# Shaping a nanobody against an anti-sigma factor antagonist

The target is an anti-sigma factor antagonist from Nitrospirales, possibly a single domain of it. Its binding site is mostly helical, mixing nonpolar and polar side chains.

Target sequence: MLAVREHSQHNTKILDLSGCFDANSKLGLEVAILGAKEMGCQHIILNFSDISWIDSLGLGQLFLWYHKMRPHHVHLSIVSPQPTVKDLLESTHLSEIVPIYQSENEALEAHLQSPSS

The binder is a 124-residue nanobody, numbered sequentially along its chain.

Starting sequence: QVQLQESGGGLVQAGGSLRLSCATSTHISDLLVVAWFRQAPGKEREFVAVLWVVFSFTDYANSVKNRFTISRDNAKNTVYLQMNSLKPEDTAVYYCAASDVDDFDGDYDDLKNWGQGTQVTVSS

Here is the predicted structure of the unmutated complex.
Amino acid sequence: MLAVREHSQHNTKILDLSGCFDANSKLGLEVAILGAKEMGCQHIILNFSDISWIDSLGLGQLFLWYHKMRPHHVHLSIVSPQPTVKDLLESTHLSEIVPIYQSENEALEAHLQSPSS
Amino acid sequence: QVQLQESGGGLVQAGGSLRLSCATSTHISDLLVVAWFRQAPGKEREFVAVLWVVFSFTDYANSVKNRFTISRDNAKNTVYLQMNSLKPEDTAVYYCAASDVDDFDGDYDDLKNWGQGTQVTVSS
Repeated sequence: MLAVREHSQHNTKILDLSGCFDANSKLGLEVAILGAKEMGCQHIILNFSDISWIDSLGLGQLFLWYHKMRPHHVHLSIVSPQPTVKDLLESTHLSEIVPIYQSENEALEAHLQSPSS
Repeated sequence: QVQLQESGGGLVQAGGSLRLSCATSTHISDLLVVAWFRQAPGKEREFVAVLWVVFSFTDYANSVKNRFTISRDNAKNTVYLQMNSLKPEDTAVYYCAASDVDDFDGDYDDLKNWGQGTQVTVSS
């Protein structure tokens, strides 16, 4: 089960995630991402500091939400993944479409400085 | 809608090999995910293997890891499951399933397209 806590800063919703990204994470992730989109957020930060592991279905869910958010110009990013999870995100090249940062502030600064996506 | 047709099942002795085929009605590159499941009599359907097309990433159930290999032939619009070192416990009906990105809802139970299944029987 994925647990989600959230807070906002400007047009950014930060999702503090804990648990596992697997088959059981589908509903929690969907509710959180759609909620952020409906509030008009342009950026969703997925805080991975308390994510203990991710399987291939979890990777598929991340790609799904990247894809679904593109037409709405809502950008996803990940902060603070643990080393094993970070290595998987990089080796599958998901980090090339959902950028990884070390902290929330780093992700916020990168988004504010981006040209149009 | 993607249509899927499995083939290649049959009777094989323990320790033997089979290759299952899943023919797809669309180009494999148009799919997000193709997976194999199996169901033994009296048991629930279980995950066997998955190919995430967009990642070129494969994963397997622990019970088949290092014995089964999922692969694809884009020119033939076919996904394969190579099954080696077969055991009687591998006896089941094998299904392939798939979704494109617009149909996928984030769970294997929500894969929208399923084949009819092919029987694999492994004798002792």

All structures and binding changes here are computed, and none is confirmed by measurement. Each mutant is built from and compared with the parent sequence, the best design up to that point.

## 1. Positions 55 and 108

With tyrosine in place of Phe55 and isoleucine in place of Tyr108, we expect much weaker binding. In the parent, Phe55 in CDR2 rests against target Leu59, Gly60 and Phe63, while Tyr108 in CDR3 touches target Leu57 and hydrogen-bonds to Ser56. The mutant cannot be placed reliably, and either mutation could be responsible.

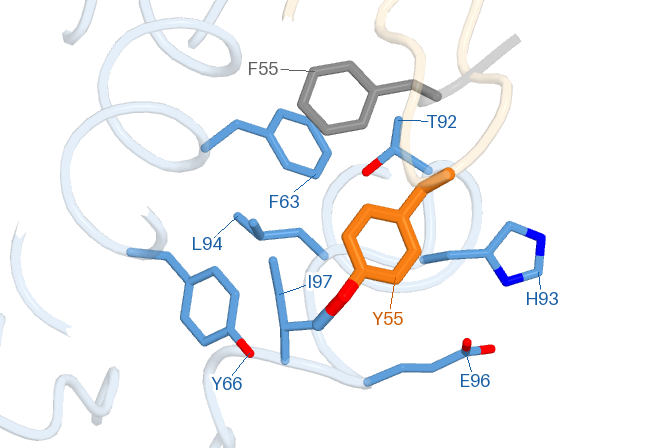
Tyrosine in place of Phe55 near target Phe63, Thr92 and Leu94, with the old side chain gray, the new orange and the target blue. Only one of the repeated predictions is pictured each time, with dashes for its possible hydrogen bonds; the discussion ignores those that don't recur across predictions.

## 2. Position 104

With tryptophan in place of Phe104, the binder is predicted to bind better. The larger CDR3 ring keeps target Leu57 and Gly60 and also reaches Gln61 and Leu64, probably burying more helix surface. Binder Asp102 gains a hydrogen bond to target His67, while Tyr108 loses its bond to Ser56. This mutant becomes the parent.

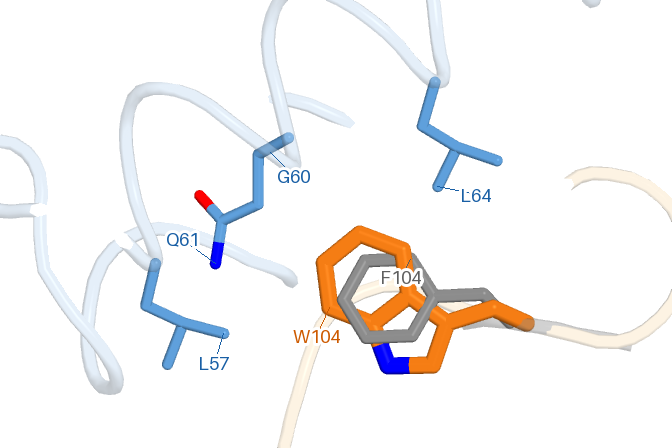
Tryptophan in place of Phe104, with target Leu57, Gly60, Gln61 and Leu64.

## 3. Positions 52, 106 and 108

The binder receives tyrosine in place of Trp52, lysine in place of Gly106 and phenylalanine in place of Tyr108. What follows is severe predicted impairment. The parent's Trp52 in CDR2 covers target Ser56, Leu57 and Gly60 and hydrogen-bonds to Ser56; Gly106 bonds through its backbone to target Gln61. Lysine may crowd that close approach, but no dependable complex emerges to show it.

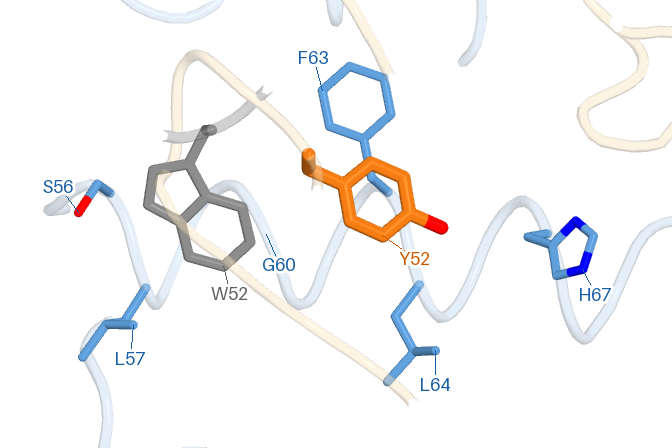
Tyrosine in place of Trp52, with target Ser56, Leu57 and Gly60.

## 4. Position 101

For isoleucine in place of Val101, the prediction is essentially no change in binding. The longer CDR3 side chain adds target Leu64 to Phe63 and His67, yet the extra contact brings no clear benefit. Valine stays.

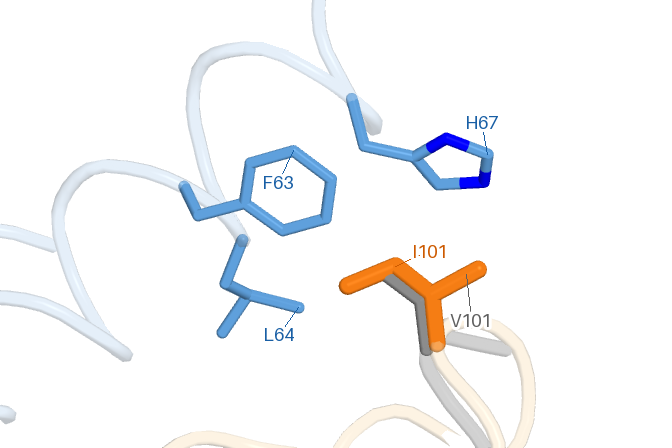
Isoleucine in place of Val101, with target Phe63, Leu64 and His67.

## 5. Positions 33, 55 and 104

A mutant with isoleucine in place of Val33, tyrosine in place of Phe55 and phenylalanine in place of Trp104 falls far below the parent in predicted binding. Its placement is uncertain. Val33 has no lasting target contact, so suspicion falls on the smaller ring at 104 and the hydroxyl at 55, where the parent's phenylalanine now also meets target Thr92 and Leu94.

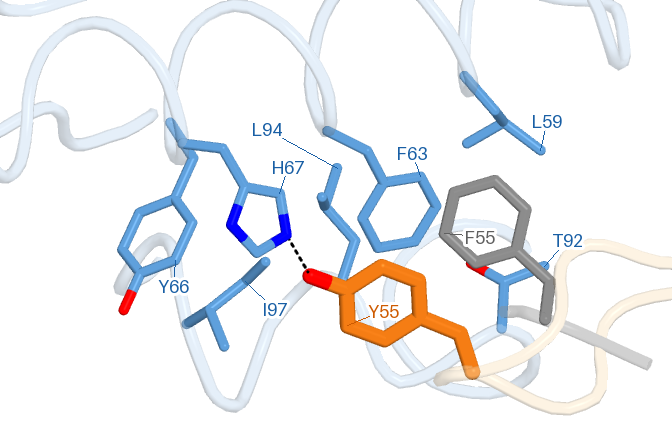
Tyrosine in place of Phe55, with target Leu59, Phe63, Thr92 and Leu94.

## 6. Positions 55, 102 and 107

Given aspartate in place of Phe55, glutamate in place of Asp102 and glutamine in place of Asp107, we expect far weaker binding. No credible arrangement is found. A charge in Phe55's largely nonpolar surroundings is probably costly, though lengthening Asp102 could also disturb its bond to target His67. The parent's Asp107 only grazes the target.

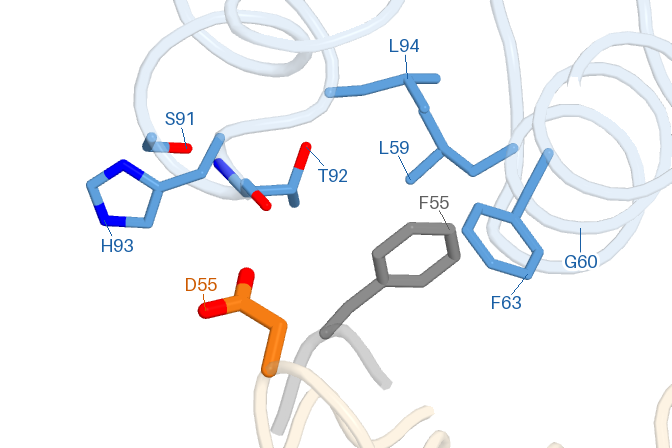
Aspartate in place of Phe55, overlaid on the parent's pose near target Leu59, Phe63 and Leu94.

## 7. Positions 104, 106 and 108

With tyrosine in place of Trp104, aspartate in place of Gly106 and alanine in place of Tyr108, the modelled binder binds much worse. Two CDR3 residues touching target Leu57 shrink, and the glycine beside Gln61 gains a charge. Without a trustworthy complex, we cannot separate these effects.

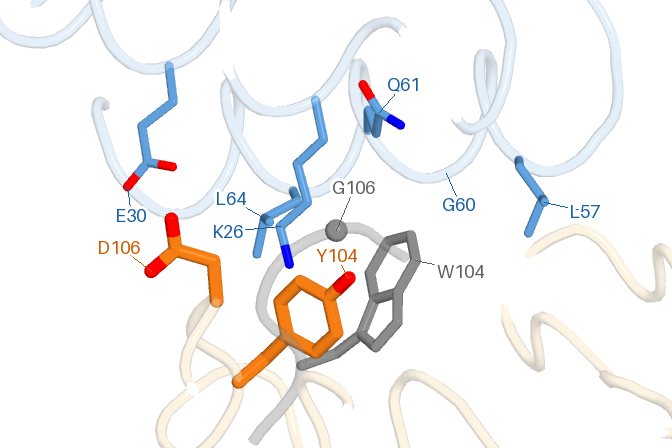
Tyrosine in place of Trp104 and aspartate in place of Gly106, with target Lys26, Leu57, Gln61 and Leu64.

## 8. Positions 55 and 107

Now take threonine in place of Phe55 and tryptophan in place of Asp107. The computed result is a large loss of binding, with no settled placement. Threonine probably cannot cover the patch that phenylalanine does, and tryptophan adds bulk near target Lys26 and Leu57.

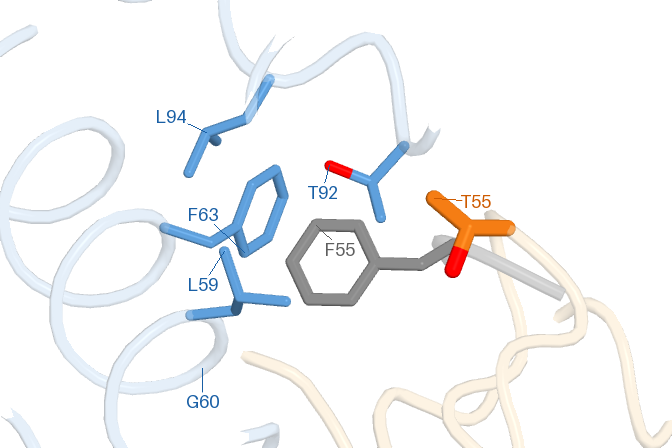
Threonine in place of Phe55, overlaid on the parent's pose near target Leu59, Phe63 and Leu94.

## 9. Positions 52, 55 and 110

For arginine in place of Trp52, isoleucine in place of Phe55 and glutamate in place of Asp110, the prediction is sharply reduced binding. Two aromatic contacts disappear together, and the CDR3 residue forming a salt bridge with target Lys26 lengthens. The mutant's position is unresolved, so the cause remains open.

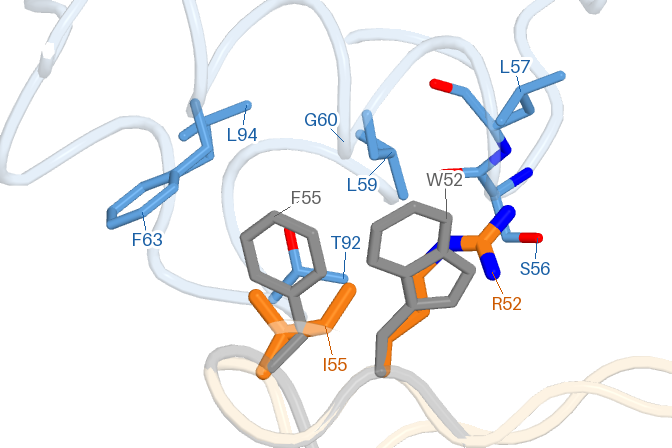
Isoleucine in place of Phe55 and arginine in place of Trp52, overlaid on the parent's pose near target Ser56, Gly60 and Phe63.

## 10. Positions 57 and 105

The mutant with tyrosine in place of Phe57 and lysine in place of Asp105 outperforms the parent in predicted binding. Both CDR2 rings lie against target Ser56, Leu88 and Thr92, and both residues at 105 merely brush Lys26 and Leu64. The contacts do not explain the gain. Both mutations are carried forward.

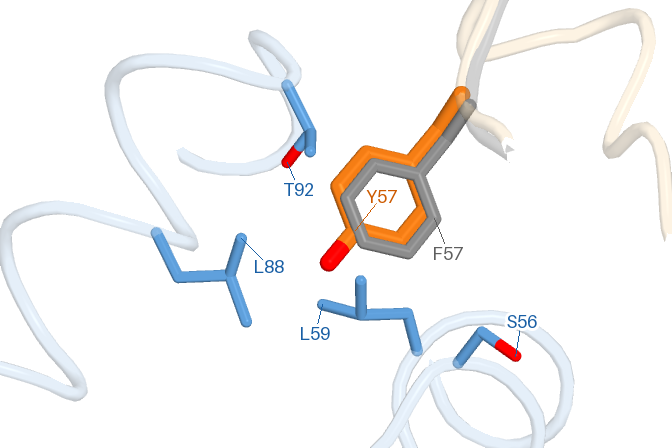
Tyrosine in place of Phe57, with target Ser56, Leu59, Leu88 and Thr92.

## 11. Positions 32, 59 and 101

With phenylalanine in place of Leu32, glutamate in place of Asp59 and isoleucine in place of Val101, we expect stronger binding. Phe32 in CDR1 adds target Gly60 to its Phe63 contact. Glu59 in CDR2 keeps a hydrogen bond to target Ser56 and now also nestles against it, while binder Asp107 gains a salt bridge to Lys26.

Ile101 touches the same residues as valine does in this parent and was neutral alone earlier, so the other two mutations seem likelier contributors. All three enter the parent sequence.

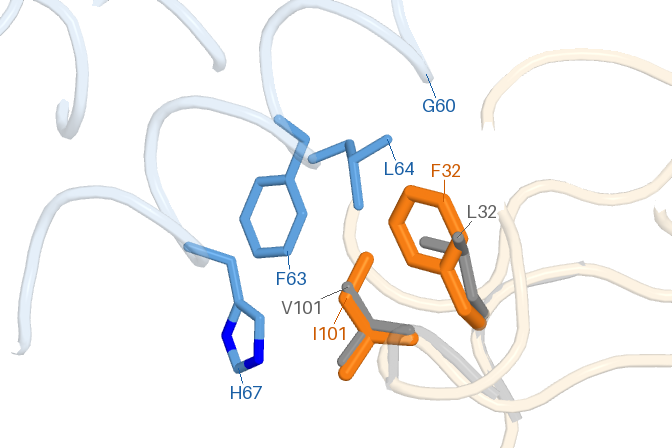
Isoleucine in place of Val101 and phenylalanine in place of Leu32, with target Gly60, Phe63, Leu64 and His67.

## 12. Position 33

With isoleucine in place of Val33, the binder is predicted to bind about as well as before. Neither side chain stays in contact with the target, which probably explains the indifference. The parent is unchanged.

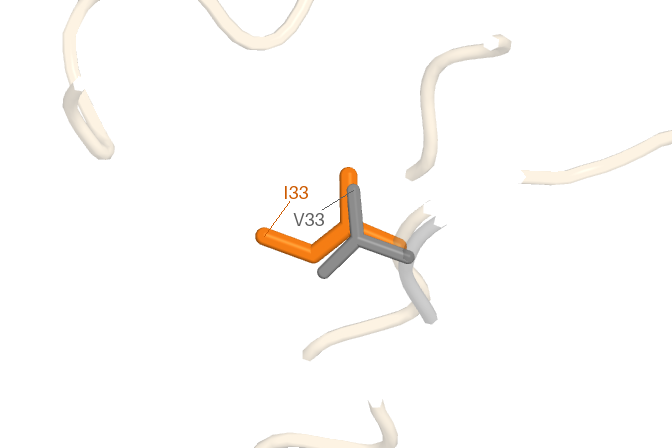
Isoleucine in place of Val33, with no target residue close enough to draw.

## 13. Positions 57 and 107

The binder receives tryptophan in place of Tyr57 and glutamine in place of Asp107. Predicted binding drops steeply. Tryptophan keeps target Ser56, Leu88 and Thr92 but misses Leu59, which tyrosine reaches in this parent. Neutral glutamine gives up the salt bridge to target Lys26. New hydrogen bonds, from Gln107 to the target's Ala23 backbone and a backbone bond between binder Lys105 and Lys26, apparently do not compensate.

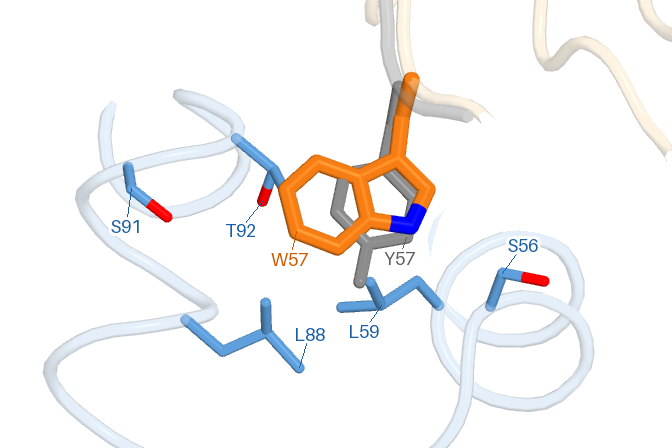
Tryptophan in place of Tyr57, with target Ser56, Leu59, Leu88 and Thr92.

## 14. Positions 32 and 54

For tryptophan in place of Phe32 and proline in place of Val54, the prediction is greatly reduced binding. Both parent residues touch target Phe63. Tryptophan may be too bulky, or proline may distort CDR2; the complex is too uncertain to tell.

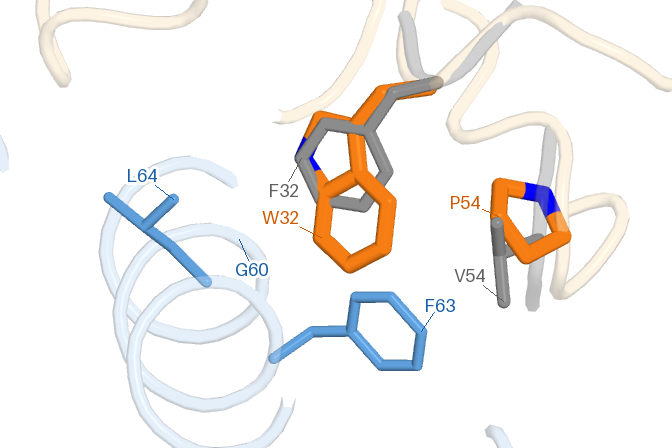
Tryptophan in place of Phe32 and proline in place of Val54, overlaid on the parent's pose near target Gly60, Phe63 and Leu64.

## 15. Position 57

The mutant with asparagine in place of Tyr57 underperforms the parent in predicted binding. The small polar side chain retains only target Thr92, losing Ser56, Leu59 and Leu88, and binder Asp107 loses its salt bridge to Lys26. This single mutation suggests that the ring's coverage matters.

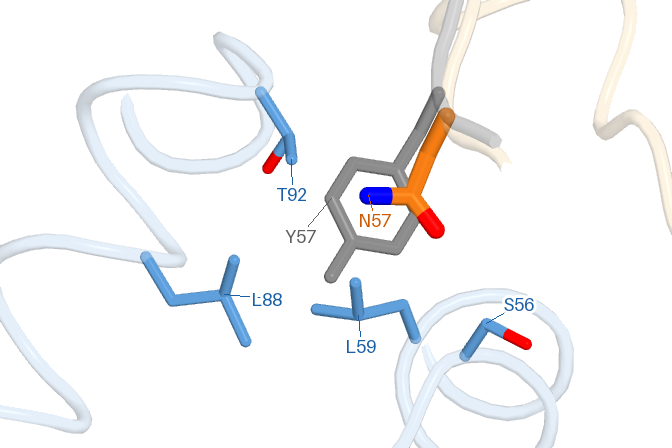
Asparagine in place of Tyr57, with target Ser56, Leu59, Leu88 and Thr92.

## What this target wants

The best design is mutant 11, which has a confidently modelled interface and is predicted to bind far better than the start. It carries Phe32, Tyr57, Glu59, Ile101, Trp104 and Lys105.

Final sequence: QVQLQESGGGLVQAGGSLRLSCATSTHISDLFVVAWFRQAPGKEREFVAVLWVVFSYTEYANSVKNRFTISRDNAKNTVYLQMNSLKPEDTAVYYCAASDIDDWKGDYDDLKNWGQGTQVTVSS

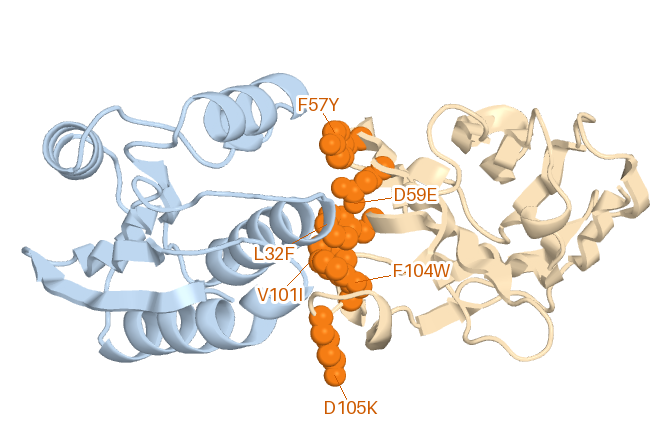
The final complex, with the target pale blue, the binder pale orange and side chains that differ from the start as orange spheres.

The predictions favor aromatic side chains over the target's helical surface from Ser56 to Leu64: binder Phe32, Trp52, Phe55, Tyr57 and Trp104, with Trp104 the one gain isolated by a single mutation. Binder Val54 and either valine or isoleucine at 101 add nonpolar contact with target Phe63, and Tyr108 adds contact with Leu57.

Around this core, the favored design places acidic partners: binder Glu59 for target Ser56, Asp102 for His67, and Asp107 and Asp110 for Lys26. Binder Gly106 offers its backbone to target Gln61.

The predictions argue against a small polar residue at binder position 57. They also discourage replacing Trp52, Phe55, Gly106, Asp107 or Tyr108, although those losses all come from combined mutations, so no one residue is shown to be indispensable.